Scientist: What is the target, and which part of it are we considering?

Colleague: It is the thiamine S protein from Methanofollis. The site takes in a stretch of beta sheet, the end of a helix and the adjoining loops.

Scientist: The target sequence is: MECTLHFPREGVTLTYTGAAGDTWETALLSLGVNPDTVIVFANGVPVPQDDEIKIDEAEIISTCSRG

The starting binder, a 126-residue nanobody, is: EVQLVESGGGLVQPGGSLRLSCAASGRSFSSYNDAWYRQAPGKGRELVAGILINGGLIYADSVKGRFTISRDNAKNTLYLQMNSLRPEDTAVYYCAALDPGIASILYGDDDADYYWGQGTLVTVSS

Co-folded model of the target and the binder:
């Protein structure tokens, strides 16, 4: 499965390629992003990170300036 | 030890295309997050595109849709296909191999063990 992830604050867009059934948290962890530092928005609405990725585009909004 | 050698830079007209190559020796690109950065004169280095160790692709918003990063693991070579070039793309382009984890690419954490090439100049001018 593939999902386009936008990081507007960083000015970066990436494609996540994962397995069916992957959650947002799984994707974030595989990318080395600390899940506690971001909020996932799907179709403009925040989603729980333990939800399965079933869409092809989302925004990842950092909630912490610098780690 | 990884050594990286970029090639393919040059002078091109606006709207033109170039393909940059980065040959790696020592270790496989597949063991790192790989990226292209660029630095225009008098400016800081900025991320252009990356391939994560898991195959994920990232692009700076300013180049998305125009540039394509790719990797040929059999040749241990990283590529950047640059289309629809603009004068603001003028810069020295650097190939990099970075520790795993997108944090080293996105957040610019302190001196991770980055492996850098010496750079290849791309000039976009009419």
């Amino acid at each position: 499965m593939e999902c386009t992830l936008h990081f507007p604050r960083e000015g970066v867009t990436l494609t996540y390629t994962g397995a069916a059934g992957d959650t947002w948290e799984t994707a974030l962890l595989s990318l080395g992003v600390n899940p506690d530092t971001v909020i996932v928005f799907a179709n403009g609405v925040p989603v729980p990170q333990d939800d399965e990725i079933k869409i092809d585009e989302a925004e990842i909004i950092s909630t912490c300036s610098r780690g | 030890e990884v050594q990286l050698v970029e090639s393919g830079g040059g002078l091109v007209q606006p709207g033109g295309s170039l393909r940059l190559s980065c040959a790696a020796s020592g270790r496989s690109f597949s063991s790192y997050n790989d990226a292209w950065y660029r630095q225009a004169p008098g400016k800081g280095r900025e991320l252009v595109a990356g391939i994560l160790i898991n195959g994920g692709l990232i692009y700076a918003d300013s180049v998305k849709g125009r540039f394509t990063i790719s990797r040929d693991n059999a040749k241990n070579t990283l590529y950047l296909q640059m289309n629809s070039l603009r004068p603001e793309d003028t810069a020295v382009y650097y190939c990099a191999a970075l520790d795993p984890g997108i944090a080293s690419i996105l957040y610019g954490d302190d001196d991770a063990d980055y492996y850098w090439g010496q750079g290849t100049l791309v000039t976009v001018s009419s």

Colleague: Numbering runs sequentially along each chain, with no antibody scheme. The structures and binding effects are all computed rather than measured, and may be mistaken. Each round alters the incumbent, the best binder so far.

Scientist: We begin with Leu52Ile in the CDR2 loop and Gly101Val in CDR3. The starting design has no reliable pose, so its contacts are unknown. Is binding tightened or loosened?

Colleague: Seemingly neither, in the prediction, so the incumbent stays. Ile52 rests against target Leu14, while Val101 finds no lasting partner.

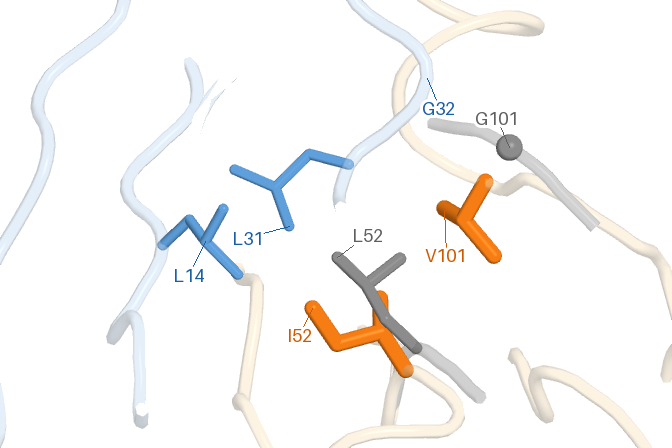
Leu52Ile and Gly101Val near target Leu14, Leu31 and Gly32, with old side chains gray, new ones orange and target residues blue. Each close-up shows one of several predicted models, with close polar atoms joined by dashes; a bond that most other predictions lack is treated as absent in the text.

Scientist: How does Leu52Tyr, paired with Tyr107Lys in CDR3, affect affinity?

Colleague: Predicted affinity decreases, and the pair is dropped. One loop gains an aromatic ring and the other trades one for a positive charge, but no dependable pose shows which matters.

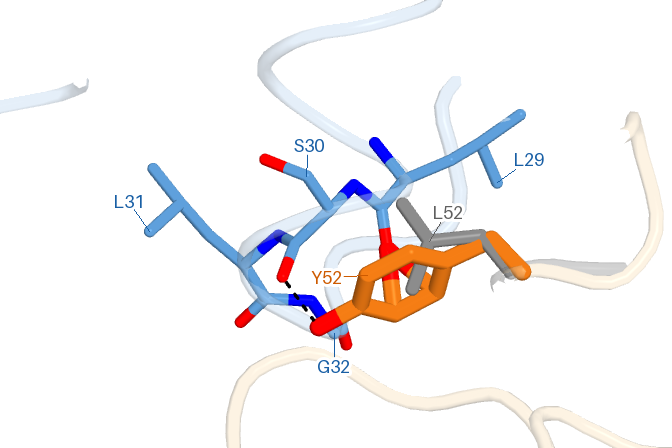
Leu52Tyr near target Leu29, Ser30, Leu31 and Gly32.

Scientist: Does Leu52Thr, with Ile102Leu in CDR3, bind less well than the incumbent?

Colleague: No, it is predicted to bind about as well, and neither substitution is kept. The small polar threonine and the reshaped hydrophobic side chain leave the pose unsettled.

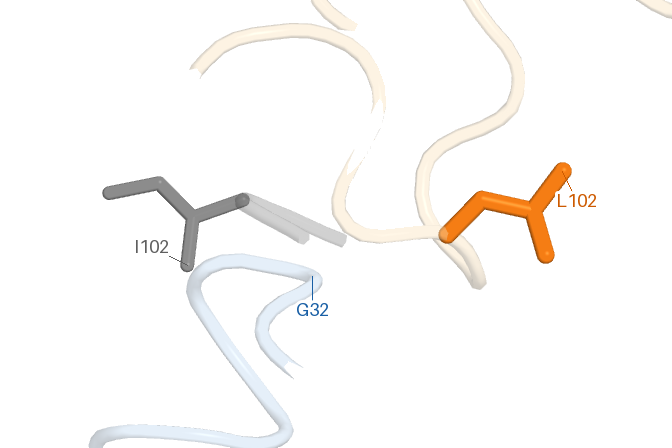
Ile102Leu near target Gly32.

Scientist: With Ile58Asn and Tyr59Thr in CDR2, does the binder become less sticky?

Colleague: Yes, less sticky, as modelled. Both substitutions remove hydrophobic surface, which may be the cost, though there is no trustworthy pose to check.

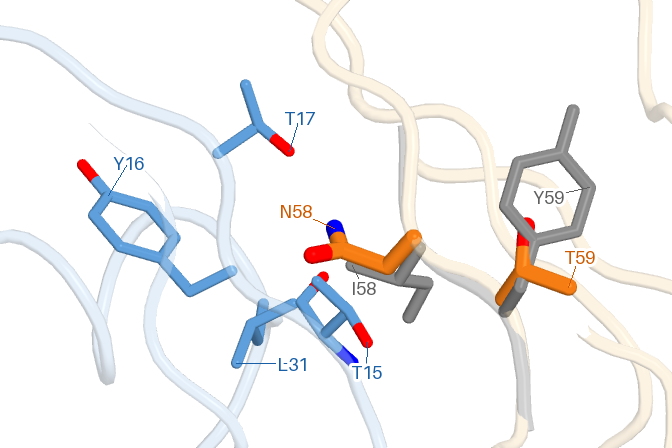
Ile58Asn and Tyr59Thr near target Thr15, Tyr16, Thr17 and Leu31.

Scientist: Should I prioritize Ile58Asp with Tyr59Val when choosing binders to make?

Colleague: No, deprioritize it; predicted binding falls. The pose is again uncertain, but two setbacks here suggest that the binder's Ile58, Tyr59 or both are worth preserving.

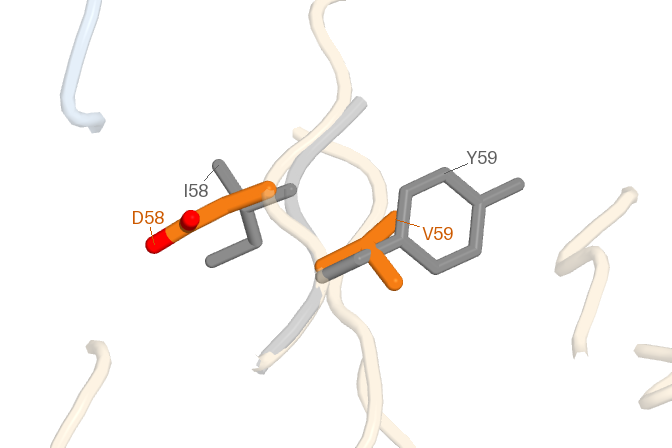
Ile58Asp and Tyr59Val on the binder.

Scientist: With Asn54Ser in CDR2 and Leu106Asn in CDR3, is binding tightened or loosened?

Colleague: Loosened, by the look of the prediction. Making a leucine polar could remove useful packing, but I have no reliable contacts and cannot separate the two substitutions.

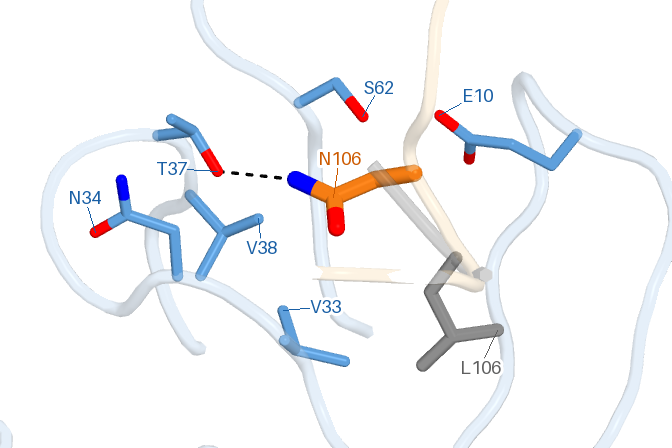
Leu106Asn near target Glu10, Val33, Val38 and Ser62.

Scientist: Evaluate the effect on affinity of Asn54His and Leu57Tyr, both in CDR2.

Colleague: There is no discernible effect on computed affinity, so the starting design remains the incumbent. His54 has no stable contact, and Tyr57 forms a backbone-to-backbone hydrogen bond with target Thr15. Such a bond does not require a tyrosine ring.

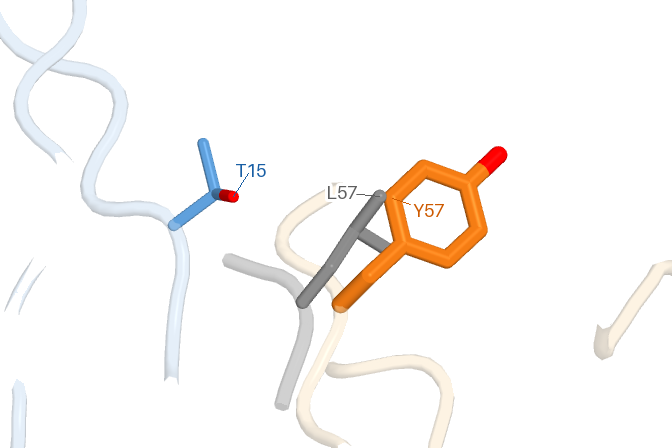
Leu57Tyr near target Thr15.

Scientist: Does the variant with Gly56Ser in CDR2 and Asp99Lys in CDR3 bind less well than the incumbent?

Colleague: No, it is predicted to bind better, and both substitutions carry forward. There is now a credible pose, with Ser56 against target Leu14 and Lys99 making no consistent contact. Serine may steady a loop that glycine leaves flexible, or the charge reversal may act indirectly. Neither can take sole credit.

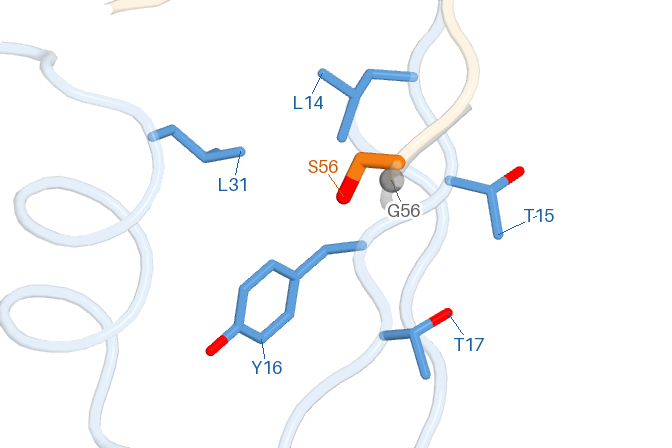
Gly56Ser near target Leu14, Thr15, Tyr16 and Thr17.

Scientist: In this incumbent, Leu106 sits against target Phe7, Glu10 and Val12, while binder Tyr107 touches and hydrogen-bonds to that glutamate. Do Leu106Lys and Tyr107Phe make it less sticky?

Colleague: Yes, less sticky in the prediction, and the pose becomes uncertain. Lysine probably suits the largely hydrophobic patch poorly despite the nearby glutamate, and phenylalanine lacks the hydroxyl for hydrogen bonding. Either could be responsible.

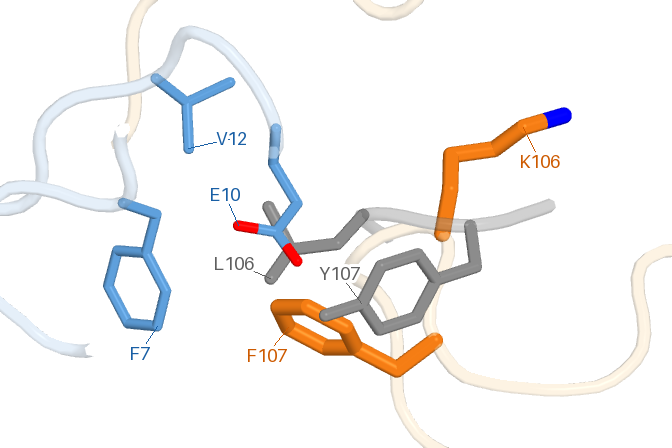
Leu106Lys and Tyr107Phe near target Phe7, Glu10 and Val12.

Scientist: The binder's Leu52 only grazes target Leu14 and Leu31. Should I prioritize Leu52Tyr alone?

Colleague: Yes, prioritize it; predicted binding rises sharply, making this the incumbent. Tyr52 packs against both leucines, so its larger ring plausibly fills the space between strand and helix. Binder Ser56 and Asp61 gain hydrogen bonds to the backbones of target Thr17 and Val12, respectively, and binder Ser104 meets target Gly32. In exchange, Ser56 leaves target Leu14, and binder Ile102 loses a backbone bond to target Leu31. The earlier setback with Tyr52 may therefore reflect its partner, Tyr107Lys, or the different background.

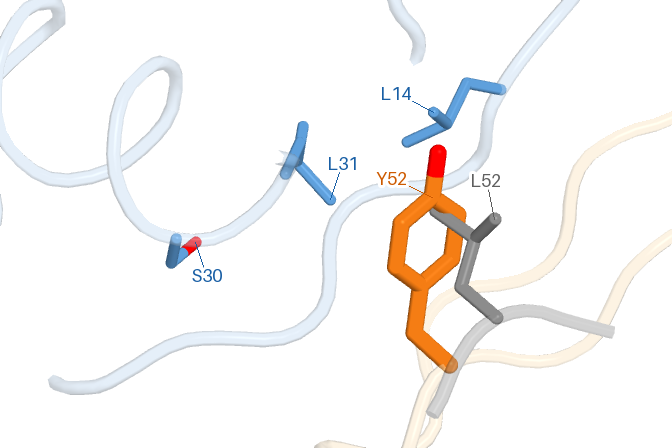
Leu52Tyr near target Leu14, Ser30 and Leu31.

Scientist: Binder Asn54 brushes target Tyr16, Thr17 and Ser30, while Asp113 in CDR3 has no regular partner. With Asn54Gly and Asp113Ala, is binding tightened or loosened?

Colleague: Greatly loosened, the prediction suggests, and no clear pose remains. Such light contacts do not explain so large a loss. Either residue might be supporting the shape of its loop.

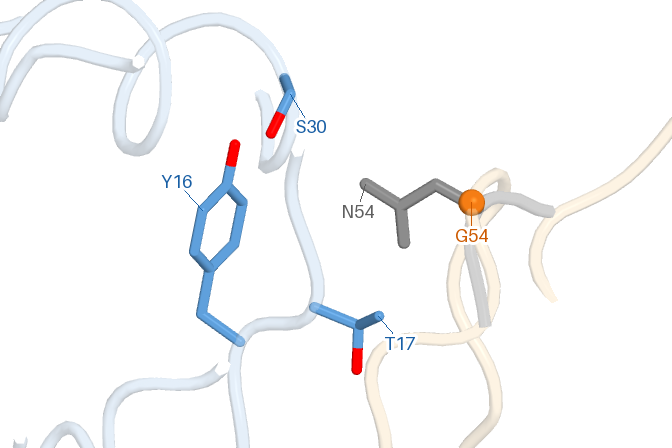
Asn54Gly near target Tyr16, Thr17 and Ser30.

Scientist: Ile105 in CDR3 makes no sustained contact with the target. What does Ile105Phe do to affinity?

Colleague: Nothing discernible is predicted, so Ile105 stays. Phenylalanine finds no lasting contact either, which probably explains the indifference.

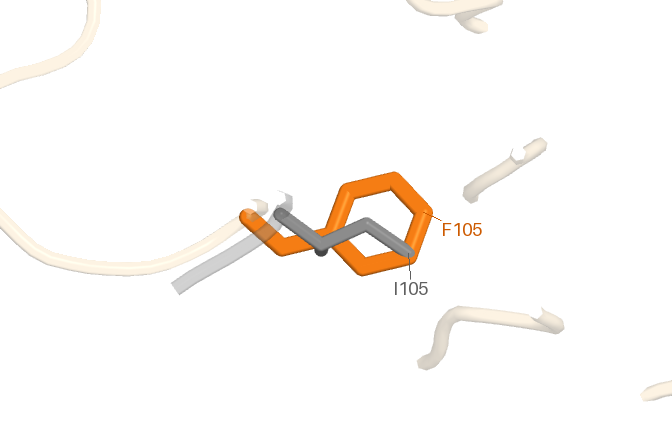
Ile105Phe on the binder.

Scientist: Ser28 in CDR1 has no stable target contact, and Ala103 in CDR3 skims target Ser30, Leu31 and Gly32. Does Ser28Thr with Ala103Tyr bind less well than the incumbent?

Colleague: No, it binds better as modelled, and both join the incumbent. Thr28 remains unengaged and Tyr103 just grazes target Gly32, but binder Tyr52 gains a hydrogen bond to the backbone of target Leu31. The benefit may come indirectly from loop positioning, though this round cannot assign it to either substitution.

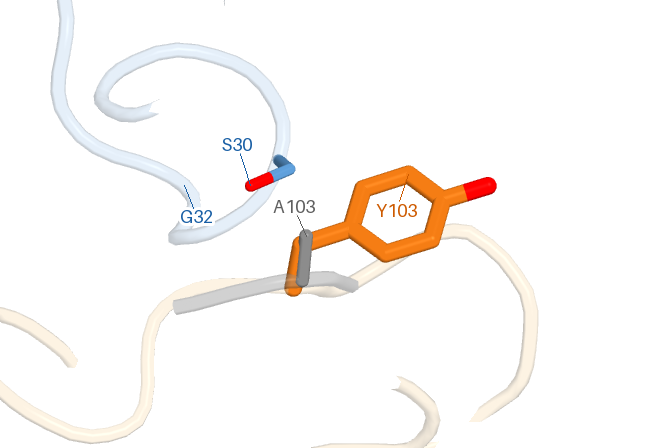
Ala103Tyr near target Ser30 and Gly32.

Scientist: Binder Ser104 rests on target Gly32. Binder Tyr107 lies against target Glu10 and Val33, hydrogen-bonding to the glutamate. Do Ser104Asn and Tyr107Thr make the binder less sticky?

Colleague: Yes, it is expected to be less sticky. Asn104 hardly meets target Gly32, and Thr107 holds no steady contact. Threonine is probably too short to replace tyrosine, and asparagine may fit less snugly than serine.

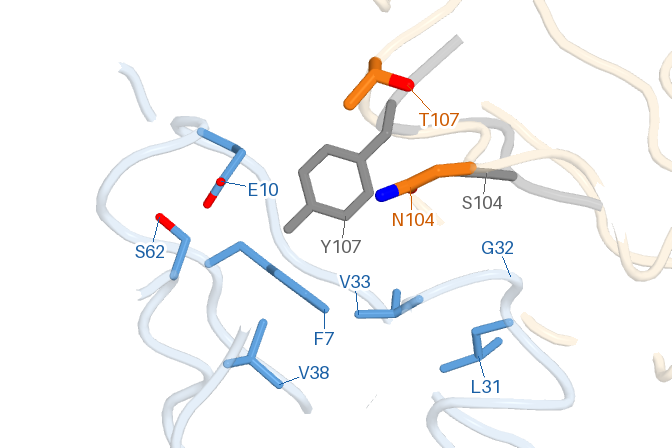
Ser104Asn and Tyr107Thr near target Glu10, Gly32 and Val33.

Scientist: The binder's Tyr103 makes only glancing contact with target Gly32. Should I prioritize Tyr103Leu?

Colleague: No, deprioritize it; computed binding falls. Leucine brushes target Leu29 through Gly32, but binder Tyr52 loses its bond to target Leu31. That supports the idea that Tyr103 helps position another interface residue.

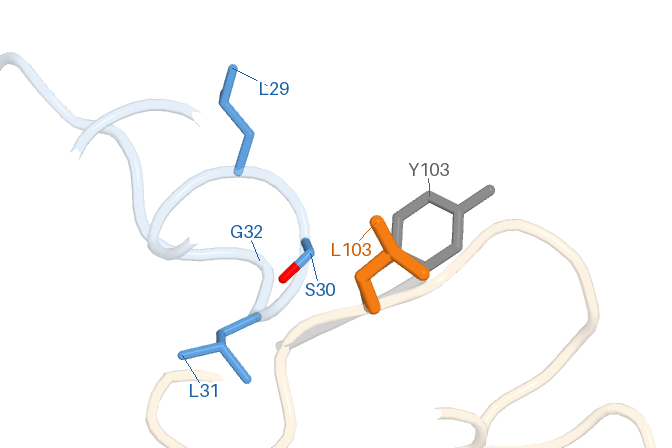
Tyr103Leu near target Leu29, Ser30, Leu31 and Gly32.

Scientist: Binder Ser56 hydrogen-bonds to the backbone of target Thr17. With Ser56Asp, is binding tightened or loosened?

Colleague: Much loosened, going by the prediction. Aspartate keeps that bond, adds another to Thr17 and lies against target Thr15, Tyr16 and Thr17. However, the binder's framework residue Asp61 loses its bonds to the backbones of target Val12 and Thr13. Accommodating a larger, charged group may shift the binder, so that local gains cost it contacts farther along the strand.

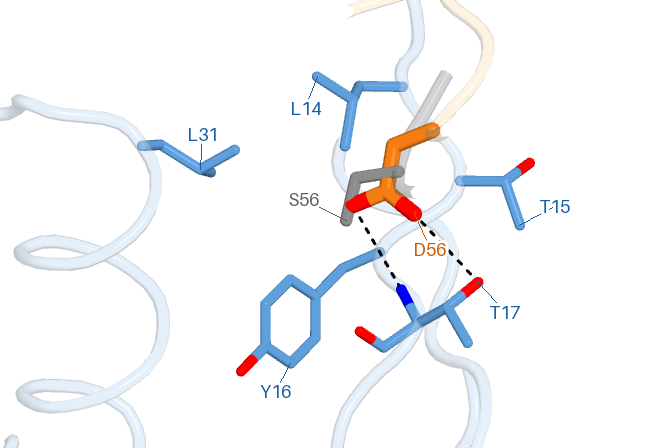
Ser56Asp near target Thr15, Tyr16 and Thr17.

Scientist: Binder Tyr59 pairs backbone to backbone with target Thr13, and binder Tyr107 engages target Glu10 and Val33. Evaluate Tyr59Thr with Tyr107Phe.

Colleague: Predicted affinity decreases. Thr59 keeps the backbone bond and Phe107 keeps the packing, but the hydrogen bond to target Glu10 disappears. A new bond from binder Ser104 to the backbone of target Gly32 apparently cannot compensate. The missing hydroxyl at 107 is a likely cause, although Tyr59Thr may contribute.

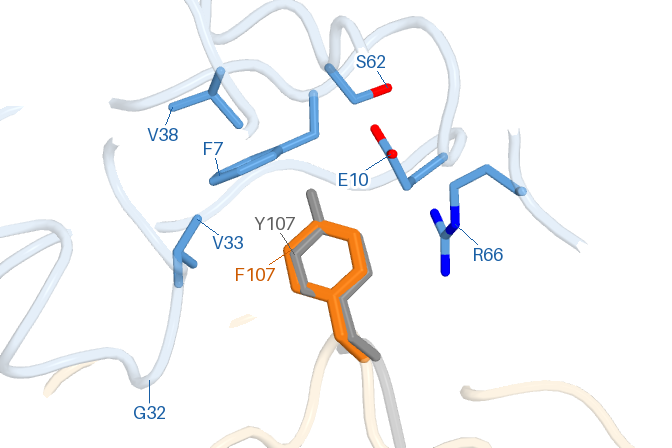
Tyr107Phe near target Glu10, Gly32 and Val33.

Scientist: Binder Tyr52 spans target Leu14 and Leu31 and bonds to the latter's backbone. Does Tyr52Val bind less well than the incumbent?

Colleague: Yes, far less well in the prediction. Val52 makes no lasting contact. Binder Ser56 and Asp61 lose their bonds to target Thr17 and Val12, and binder Leu106 leaves target Phe7. Instead, Ser56 returns to target Leu14 and binder Ile102 to target Leu31. This largely reverses the rearrangement seen with Leu52Tyr, suggesting that tyrosine's reach helps seat the whole interface.

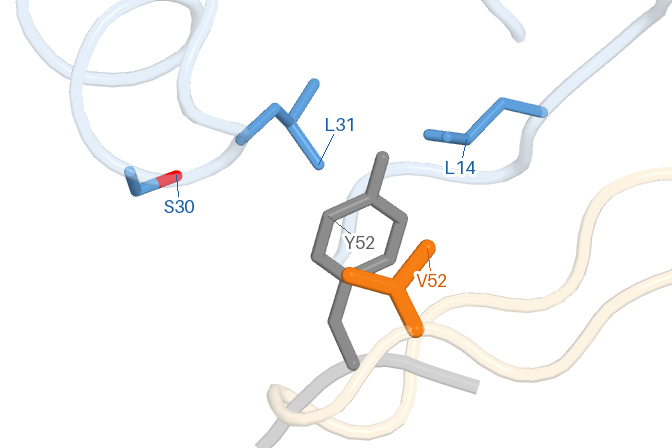
Tyr52Val near target Leu14, Ser30 and Leu31.

Scientist: Which design comes out best overall?

Colleague: The one carrying Ser28Thr, Leu52Tyr, Gly56Ser, Asp99Lys and Ala103Tyr. It is predicted to bind far better than the start, with a confidently modelled interface.

Its sequence is: EVQLVESGGGLVQPGGSLRLSCAASGRTFSSYNDAWYRQAPGKGRELVAGIYINGSLIYADSVKGRFTISRDNAKNTLYLQMNSLRPEDTAVYYCAALKPGIYSILYGDDDADYYWGQGTLVTVSS

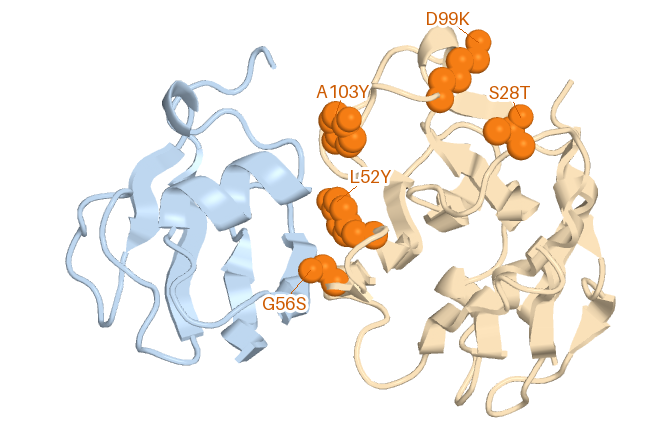
The final complex, with the target pale blue, the binder pale orange and side chains that differ from the start as orange spheres.

Scientist: So what does this target want from a binder?

Colleague: The predictions favor backbone pairing along its strand, supported by hydrophobic packing. Binder Leu57, Tyr59 and Asp61 pair with target Thr15, Thr13 and Gly11, respectively. Asp61 adds hydrogen bonds to target Val12 and Thr13, binder Ile58 covers target Val12 and Leu14, and binder Lys64 leans on target Thr13.

The clearest side-chain preference is tyrosine at binder position 52, reaching target Leu14 and Leu31. Small, neutral serine is favored over aspartate at 56, and tyrosine over leucine at 103. Paired substitutions give weaker support for a small Ser104 against target Gly32, a hydrophobic Leu106 on target Phe7 and Val12, and a Tyr107 whose hydroxyl can reach target Glu10.

The predictions argue against shrinking 52, placing aspartate at 56, making 58 or 106 polar, replacing Tyr107, or stripping the Asn54 and Asp113 side chains together. They favor contacts that hold across the whole site over extra contacts at one position.